Engineer: Let's start with the two sequences, each numbered from 1 along its own chain.
Target, a PD-(D/E)XK nuclease domain-containing protein from Lachnospiraceae: MAEQFCQALFDGKAAEVESLLNLYLQMTVSVRDTFVRKSLKENFYHGILLGILSYKNDWRVSSNRESGEGFSDIVIEAGNAETGIVIEVKYTDEKKDLERDCRKALEQIRDKDYTQTLWKDGYKKMVQYGISFHLKQCCVMEEEMQRKRNREGALSSYNLL
Starting binder, a nanobody: QVQLVESGGGLVQPGGSLRLSCAASRSVSEFLIVGWYRQAPGKERESVASHNKMTGTDYADSVKGRFTISRDNAKNTVYLQMNSLKPEDTAVYYCTTFDLKRAEESWGQGTQVTVSS

Predicted complex (target, then binder):
């Protein structure tokens, strides 16, 4: 499960990532409503993701607690600095809003400019994921970006879509 | 299946303290998440405190600053230290665990806490 999940993340296979997470969530007896605040619900799913990612020993996974509200995006440096992965997690209050919030999560990665740091560090490919959760379900969207190989370095992410 | 046995509940006056214990049949180091939930009569079960090995500790606003969750790996026990207890804290308290590898959520049988003069 964890190995398949990490491979799908690396390959930019949003539908497979979504399917594996949905299967995992359905295996549990219940999904806990840990707290009433939306940010604390997100921390539950965020922690599950970090737990799964911890099985990938050759990946450097970072995410920091911010100001006591929640965590930063999950940033993954995969392998020999070839592929960067960024994941933004949202909790969605209503099932009908899963896709909207998933898309919003992906857009918020752009606003935070995480990819610029990795481009400067020499990464050639970035895969960005928005993941929204509602109870035992998730929606996963990805955007893959490649560094332009012109003479002046990396450009922004929009050239994928 | 992991077995979870809570203890340490009882009757206490407002302002008092209790420490709940949850003994586990497996090492508590195996759980990604440990937590305490409570359910008062006529109310839905609510999360009180949790500790996630990857992300740290979270508390409900109603208990923050008064309650402390902890794990003791040597004793395979999860604790909830409850200070400055209020009548509103009266409930059955449940220990919970989540084993990521087994995809297993487990609950104890609960222990009654009553805060009354």
């Amino acid at each position: 499960m964890a190995e398949q999940f990490c491979q799908a993340l690396f390959d930019g296979k949003a539908a497979e990532v979504e399917s594996l997470l949905n299967l995992y969530l359905q295996m549990t007896v219940s999904v806990r409503d840990t707290f009433v605040r939306k940010s604390l619900k997100e921390n539950f799913y965020h922690g599950i993701l970090l737990g799964i990612l911890s099985y990938k020993n050759d990946w450097r996974v970072s995410s920091n607690r911010e100001s006591g509200e929640g965590f930063s995006d999950i940033v993954i440096e995969a392998g020999n600095a070839e592929t960067g992965i960024v994941i933004e997690v949202k909790y969605t209050d209503e099932k009908k809003d899963l896709e909207r919030d998933c898309r919003k999560a992906l857009e918020q990665i752009r606003d935070k400019d995480y990819t610029q740091t990795l481009w400067k560090d020499g990464y050639k490919k970035m895969v960005q994921y928005g993941i929204s959760f509602h109870l035992k379900q998730c929606c996963v969207m990805e955007e893959e970006m490649q560094r332009k190989r012109n003479r002046e370095g990396a450009l922004s992410s929009y050239n994928l879509l | 299946q992991v077995q979870l046995v809570e203890s340490g509940g009882g009757l206490v006056q407002p302002g008092g303290s209790l420490r709940l214990s949850c003994a586990a049949s497996r090492s508590v180091s195996e759980f990604l998440i440990v937590g305490w939930y409570r359910q008062a009569p006529g109310k839905e079960r609510e999360s009180v405190a949790s500790h996630n090995k990857m992300t740290g500790t979270d508390y409900a606003d109603s208990v923050k600053g008064r309650f402390t969750i902890s794990r003791d790996n040597a004793k395979n026990t999860v604790y909830l230290q409850m200070n400055s207890l209020k009548p509103e804290d009266t409930a059955v308290y449940y220990c919970t665990t989540f084993d990521l590898k087994r995809a297993e959520e487990s609950w104890g049988q609960g222990t009654q806490v009553t805060v009354s003069s």
Where does the binder sit?

Analyst: Mostly on a helical face of the target, from Leu23 to Met27 and Ser39 to Ser54, with Arg65 nearby and a loop around Thr28 to Val31. The surface is largely greasy, with arginines at its edge. In the starting model, the binder's Leu32 and Ile33 (CDR1) pack on target Ile48 and Phe44, Asp58 (CDR2) forms a salt bridge with target Arg65, and Leu100 (CDR3) packs on target Tyr24, Gly51 and Ile52. These structures and binding effects are all calculated, not measured at the bench, so real binding remains unknown.

Engineer: Hey, Asn52Phe + Ala103Leu: good idea or bad idea for binding?

Analyst: Good idea; predicted affinity rises, and this mutant becomes the running best. Asn52, in CDR2, has only marginal contact with the target, while Phe52 packs on target Leu40, Asn43 and Phe44. In CDR3, Leu103 keeps Ala103's packing on target Tyr24 and Met27 and adds Met1. The model loses salt bridges from binder Asp58 and Asp61, so the likely gain is greasy surface covered by larger side chains. The two arrive together, so neither earns the credit alone.

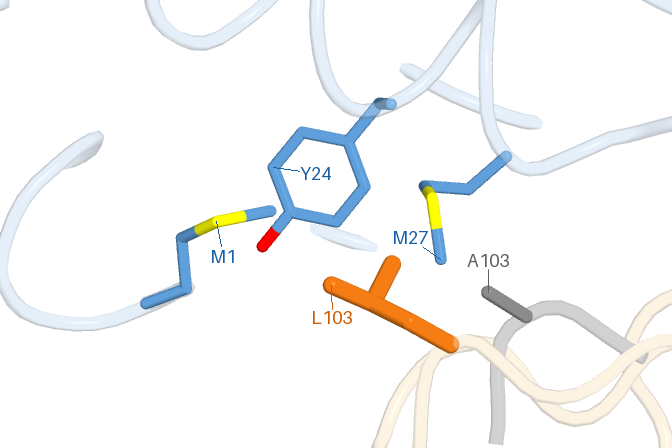
Ala103Leu, with the old side chain in gray, the new one in orange and target residues Met1, Tyr24 and Met27 in blue. Each close-up shows one of several predicted models, with close polar atoms joined by dashes; the text follows the consensus of the predictions, so the two can differ.

Engineer: Describe how the Glu30Ser + Met54Tyr + Glu105Ser mutant binds the target compared with the running best.

Analyst: It is predicted to bind more tightly, and it takes over as the running best. In CDR2, Met54 packs on target Leu50; Tyr54 keeps that, adds Gly51 and Ser54, and hydrogen-bonds to Ser54. In CDR3, Glu105 hydrogen-bonds to the backbone of target Val29 and Ser30, whereas Ser105 does so to the backbone of Met27 and packs on Thr28 and Val29. Residue 30, in CDR1, has no steady contact either way. Tyrosine's mix of aromatic ring and hydroxyl may help, but the three substitutions aren't separated.

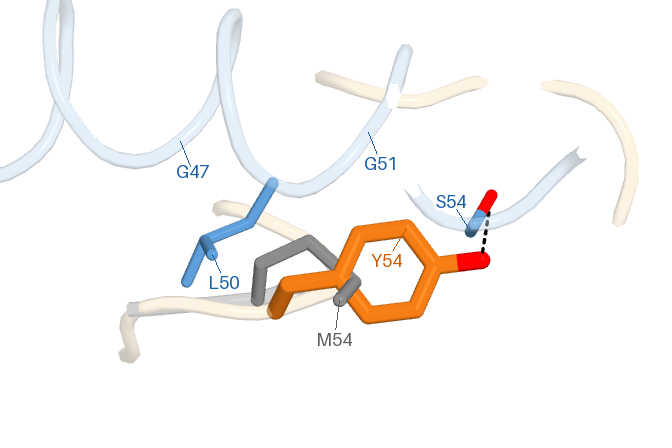
Met54Tyr beside target residues Gly47, Leu50, Gly51 and Ser54.

Engineer: Could I trouble you to assess whether Ser50Tyr + Asp58Glu turns this into a better or a worse binder?

Analyst: A much worse binder, by prediction, so the running best stays. Ser50, in CDR2, hardly meets the target, while Tyr50 packs on target Phe35 and Phe44. Asp58 pairs with target Arg37, hydrogen-bonds to Ser39 and packs on Leu40. Glu58 gives all that up for a salt bridge with Arg65 and contacts to Asn43. Thr55 also loses its hydrogen bond to the backbone of Asn43. The charge survives, so the longer acid, the bulky Tyr50 or both may disturb the fit.

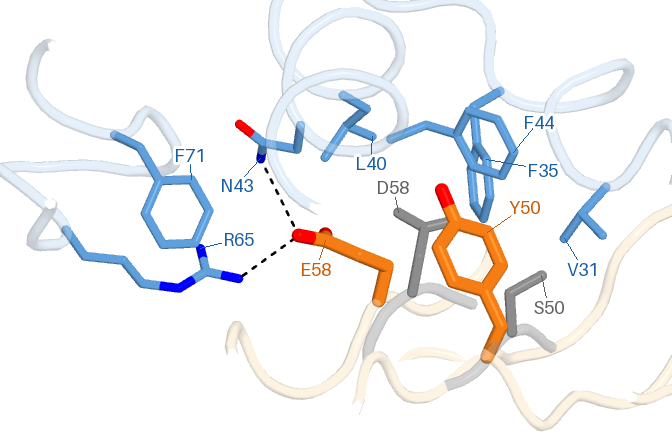
Asp58Glu and Ser50Tyr, with target residues including Phe35, Leu40, Asn43, Phe44 and Arg65.

Engineer: Hey, Phe52Asn + Leu103Ala, which puts the starting residues back at both positions: good idea or bad idea?

Analyst: Bad idea; predicted binding drops sharply, and the mutant is set aside. Phe52's packing on target Leu40, Asn43 and Phe44 gives way to Asn52's contact with Gly47, including a hydrogen bond to its backbone. Ala103 keeps only Met27 of the four target residues Leu103 covers: Met1, Leu23, Tyr24 and Met27. The binder also shifts in the model. Lost greasy contact is the likely reason, though the shares of the two positions stay unknown.

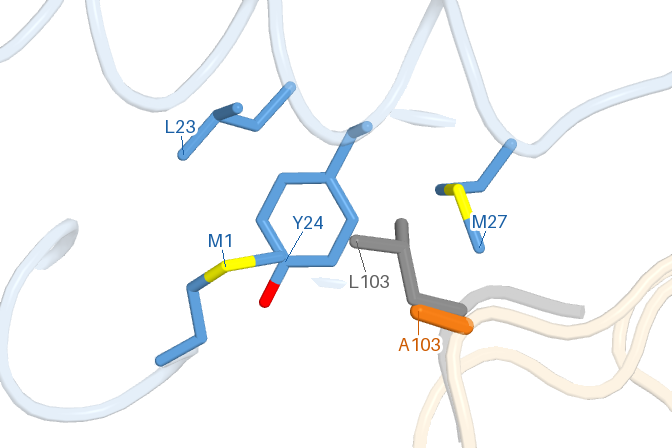
Leu103Ala beside target residues Met1, Leu23, Tyr24 and Met27.

Engineer: Describe how the Asp58Tyr + Leu100Ile mutant compares with the running best.

Analyst: It is expected to bind far more weakly, and the running best is unchanged. The model finds no reliable placement for this mutant, so there are no new contacts to read. What is at stake is Asp58's salt bridge with target Arg37 and Leu100's packing on target Tyr24, Gly51 and Ile52. Tyrosine has no negative charge to offer Arg37, which may contribute; the effect of Leu100Ile can't be separated.

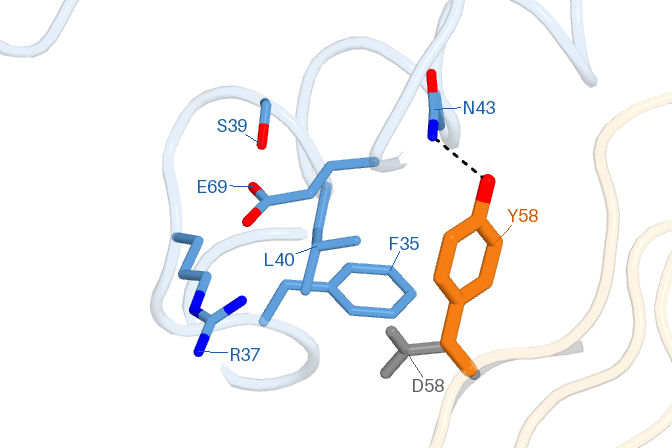
Asp58Tyr, with target residues including Arg37, Ser39, Leu40 and Asn43.

Engineer: Could I trouble you to assess Thr55Tyr + Leu103Val: a better or a worse binder?

Analyst: Much worse, according to the model, so neither substitution is kept. In CDR2, Thr55 hydrogen-bonds to the backbone of target Asn43, and its own backbone bonds to Arg65. Tyr55 loses both, though it still packs on Asn43, His46 and Gly47 and gains a hydrogen bond to His46. Val103 keeps target Tyr24 and Met27 but drops Met1 and Leu23. The whole pose moves. Valine's smaller size plausibly explains the lost reach at 103.

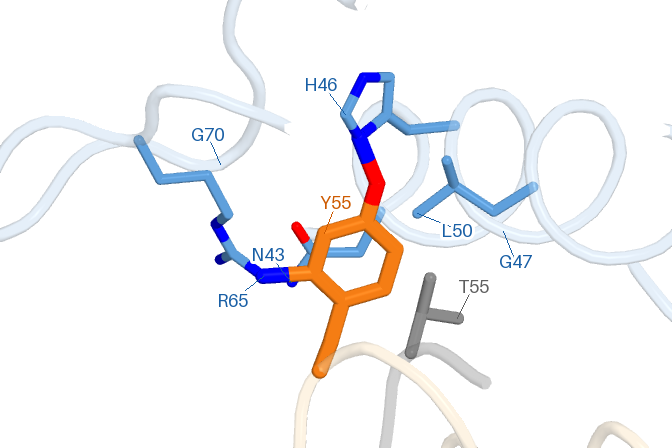
Thr55Tyr, with target residues including Asn43, His46, Gly47 and Arg65.

Engineer: Hey, Asp58Asn + Leu100Val + Leu103Phe: good idea or bad idea?

Analyst: Bad idea; a large drop in binding is predicted, and the running best holds. The model gives no trustworthy pose, so the contacts can't say which substitution matters. Asparagine is close to aspartate in size but neutral, so the salt bridge with target Arg37 can't form, which is one possible reason. Leu100 and Leu103, both packed against target Tyr24, are changed at the same time.

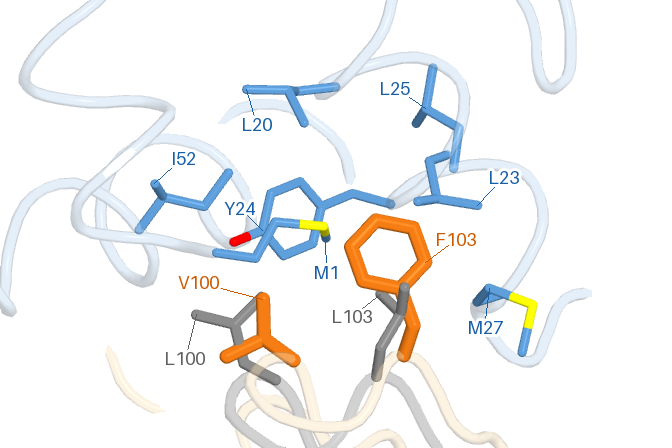
Leu103Phe and Leu100Val laid onto the earlier design's pose, with target residues including Met1, Leu23, Tyr24, Met27 and Ile52.

Engineer: Describe how the Leu32Ser + Thr55Asn + Leu103Ile mutant binds compared with the running best.

Analyst: Far more weakly, the prediction says, and it goes no further. Again the modelled placement is too uncertain to interpret. In the running best, Leu32 packs on target Ile48, Thr55 bonds around Asn43 and Arg65, and Leu103 covers Met1, Leu23, Tyr24 and Met27. Serine is small and polar, a poor match for Ile48, but that may be only part of the loss.

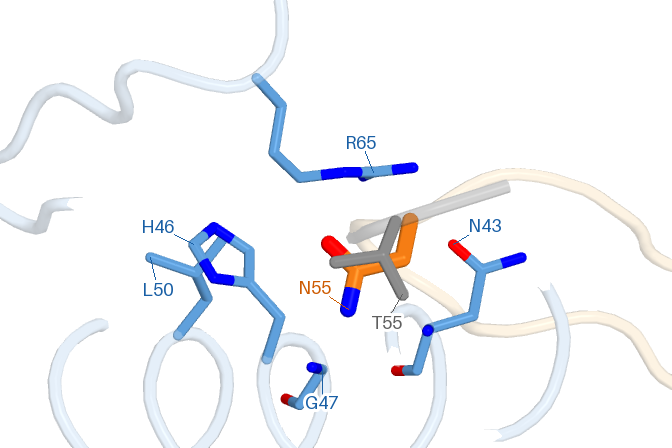
Thr55Asn laid onto the earlier design's pose, with target residues Asn43, His46, Gly47, Leu50 and Arg65.

Engineer: Could I trouble you to assess Leu100Pro + Lys101Glu: better or worse?

Analyst: Worse by a wide margin, as computed; the running best remains. No dependable pose emerges. Lys101 has no steady target contact beforehand, whereas Leu100 packs on target Tyr24, Gly51 and Ile52. Proline's rigid ring may not suit this stretch of CDR3, but the contacts can't confirm that, and a charge reversal comes with it.

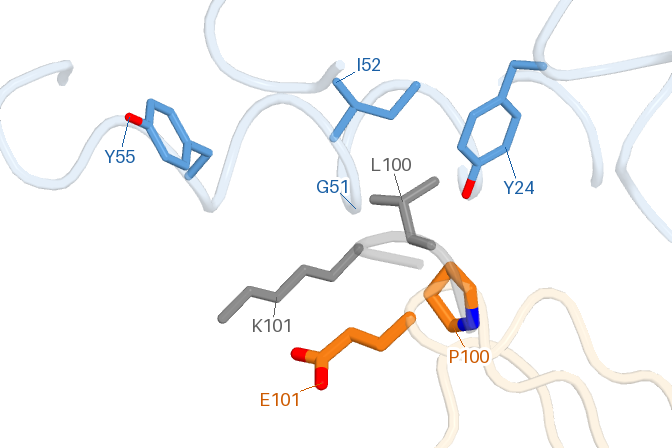
Leu100Pro and Lys101Glu beside target residues Tyr24, Gly51, Ile52 and Tyr55.

Engineer: Hey, Leu32Phe + Phe52Thr: good idea or bad idea?

Analyst: Bad idea; predicted affinity falls a long way, and the mutant is dropped. Phe32 actually gains contact, packing on target Thr28 and Gly47 as well as Ile48. Thr52, though, keeps only Phe44 and loses Leu40 and Asn43. The pose shifts, and binder Ile33 leaves Phe44. Threonine is probably too small to replace the phenylalanine, though Phe32 may add to the trouble.

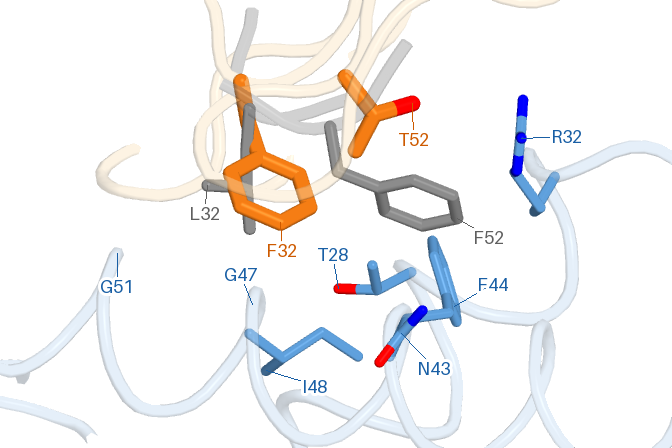
Leu32Phe and Phe52Thr, with target residues including Thr28, Asn43, Phe44, Gly47 and Ile48.

Engineer: Describe how the Ser50Thr + Tyr54Arg + Thr55Ser mutant compares with the running best.

Analyst: Its predicted binding is far weaker, so the running best stands. The model can't place it with confidence. Tyr54's packing on target Leu50, Gly51 and Ser54 is at risk, as are Thr55's bonds near Asn43 and Arg65. Arginine brings a positive charge and no aromatic ring to a spot beside Leu50, a plausible handicap, but three changes at once leave the cause open.

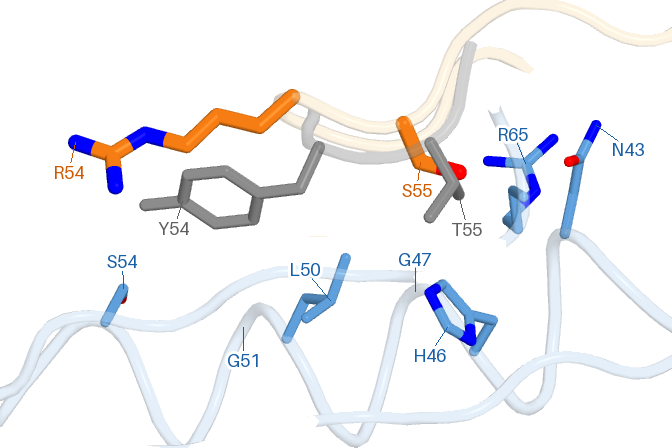
Thr55Ser and Tyr54Arg laid onto the earlier design's pose, with target residues including Asn43, His46, Leu50, Ser54 and Arg65.

Engineer: Could I trouble you to assess Phe52Leu + Tyr54Leu + Thr57Asn: a better or a worse binder?

Analyst: A far worse one, the model suggests, and nothing is carried forward. There is no settled pose to examine. Both leucines are greasy, so greasiness alone doesn't appear to be enough here. They lack aromatic rings, and Leu54 can't make Tyr54's hydrogen bond to target Ser54. Thr57 only grazes Asn43, but its change can't be ruled out as a factor.

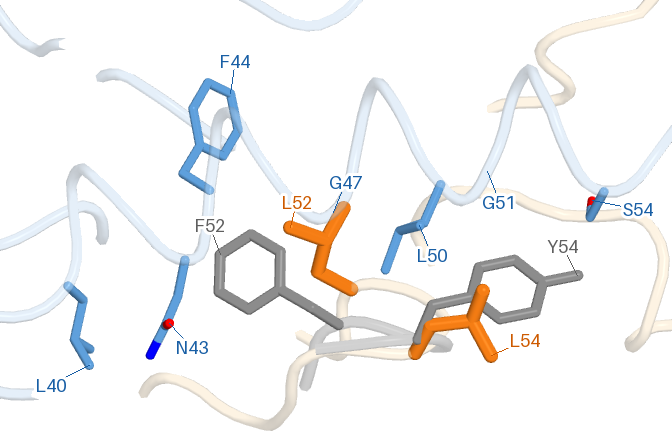
Tyr54Leu and Phe52Leu, with target residues including Leu40, Asn43, Phe44, Leu50 and Ser54.

Engineer: Hey, Leu100Pro + Leu103Ile + Ser105Asn: good idea or bad idea?

Analyst: Bad idea; a steep loss of binding is predicted, and the running best is untouched. Pro100 has a backbone hydrogen bond to target Tyr24 but loses the side-chain packing on Tyr24, Gly51 and Ile52. Ile103 keeps Met27 alone. Asn105 packs on Val31 and no longer bonds to the backbone of Met27. With the pose shifted, reduced greasy packing along CDR3 is the likeliest reason, shared among the three in unknown proportions.

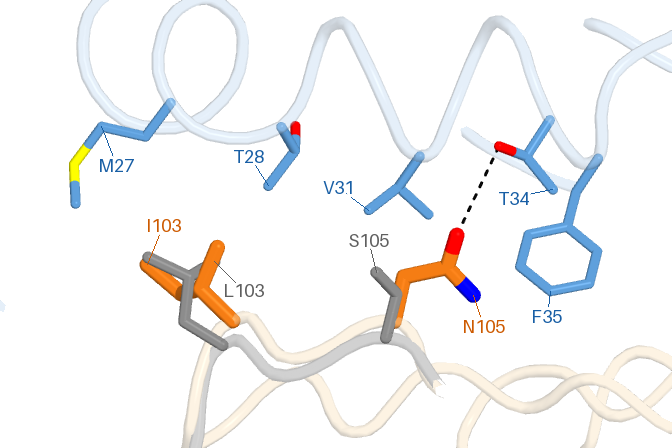
Leu103Ile and Ser105Asn, with the old binder laid onto the new pose and target residues Met27, Thr28, Val31, Thr34 and Phe35.

Engineer: Describe how the Tyr54Trp + Ser105Ile mutant binds compared with the running best.

Analyst: More weakly, by prediction, though the loss is plain rather than large; the running best stays. Trp54 still packs on target Leu50, Gly51 and Ser54 but lacks the hydrogen bond to Ser54. Ile105 packs on Ser30 and Val31, having lost Ser105's bond to the backbone of Met27. Isoleucine's side chain can't hydrogen-bond, which may account for part of the loss. The pose also shifts.

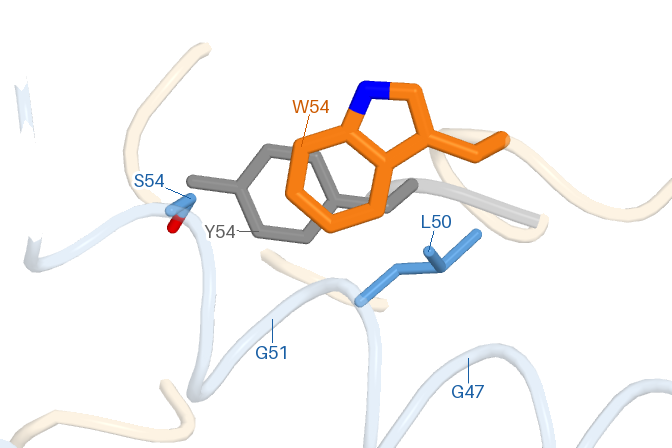
Tyr54Trp beside target residues Gly47, Leu50, Gly51 and Ser54.

Engineer: Could I trouble you to assess Phe52Ile + Leu100Arg + Ser105Lys: better or worse?

Analyst: Much worse in the predictions, and the running best is kept. The model offers no firm pose. Leu100 normally packs on target Tyr24, Gly51 and Ile52, where a charged arginine is a doubtful substitute for a greasy side chain. Ile52 and Lys105 change two further contact points, so the blame can't be divided.

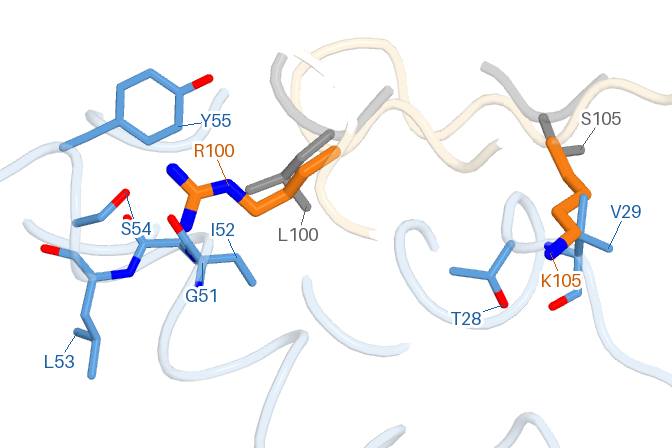
Leu100Arg and Ser105Lys laid onto the earlier design's pose, with target residues including Thr28, Val29, Gly51 and Ile52.

Engineer: Hey, Ser50Leu + Phe52Arg: good idea or bad idea?

Analyst: Bad idea; predicted binding drops heavily, and the running best survives. Once more the placement is unreliable. Phe52 packs on target Leu40, Asn43 and Phe44, and a positively charged arginine is a poor chemical match for that mostly greasy patch. Leu50 puts bulk where a small serine sits, so it may contribute too.

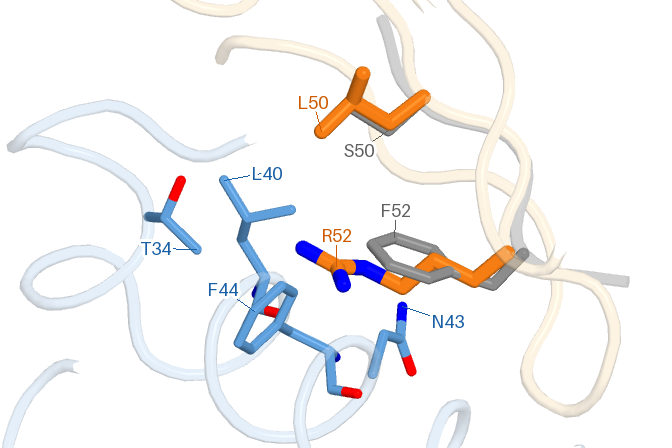
Phe52Arg and Ser50Leu laid onto the earlier design's pose, with target residues Thr34, Leu40, Asn43 and Phe44.

Engineer: Which design comes out on top?

Analyst: The one carrying Asn52Phe + Ala103Leu and then Glu30Ser + Met54Tyr + Glu105Ser. It is predicted to bind far better than the starting design, with moderate confidence in its modelled interface.
Best design: QVQLVESGGGLVQPGGSLRLSCAASRSVSSFLIVGWYRQAPGKERESVASHFKYTGTDYADSVKGRFTISRDNAKNTVYLQMNSLKPEDTAVYYCTTFDLKRLESSWGQGTQVTVSS

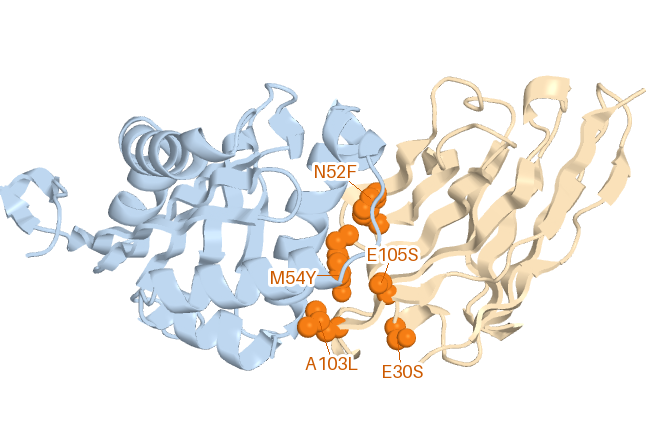
The whole complex, target in pale blue and binder in pale orange, with the side chains that differ from the start as orange spheres.

Engineer: So what does this target want from a binder?

Analyst: The predictions favor greasy side chains of the right shape over the helices, with a few well-placed polar groups around them. At 52, they favor phenylalanine against target Leu40, Asn43 and Phe44; every mutant with asparagine, threonine, leucine, isoleucine or arginine there does far worse. At 54, they favor tyrosine, which combines packing with a hydrogen bond to Ser54; the mutant with tryptophan loses less than those with arginine or leucine.

In CDR3, leucine is favored at both 100 and 103, and the replacements tried, even greasy ones, appear only in losing mutants. Position 105 seems to suit a small serine that bonds to the backbone of Met27. Asp58 is best left alone: its charge faces Arg37, and neither neutral replacements nor the longer glutamate do well. Thr55 and the small Ser50 also look worth keeping, as does Leu32 against Ile48.

What to avoid is charge on the greasy patches, bulk at 50 and proline at 100. Hold all this with some doubt: every mutant combines at least two substitutions, so no position is tested alone.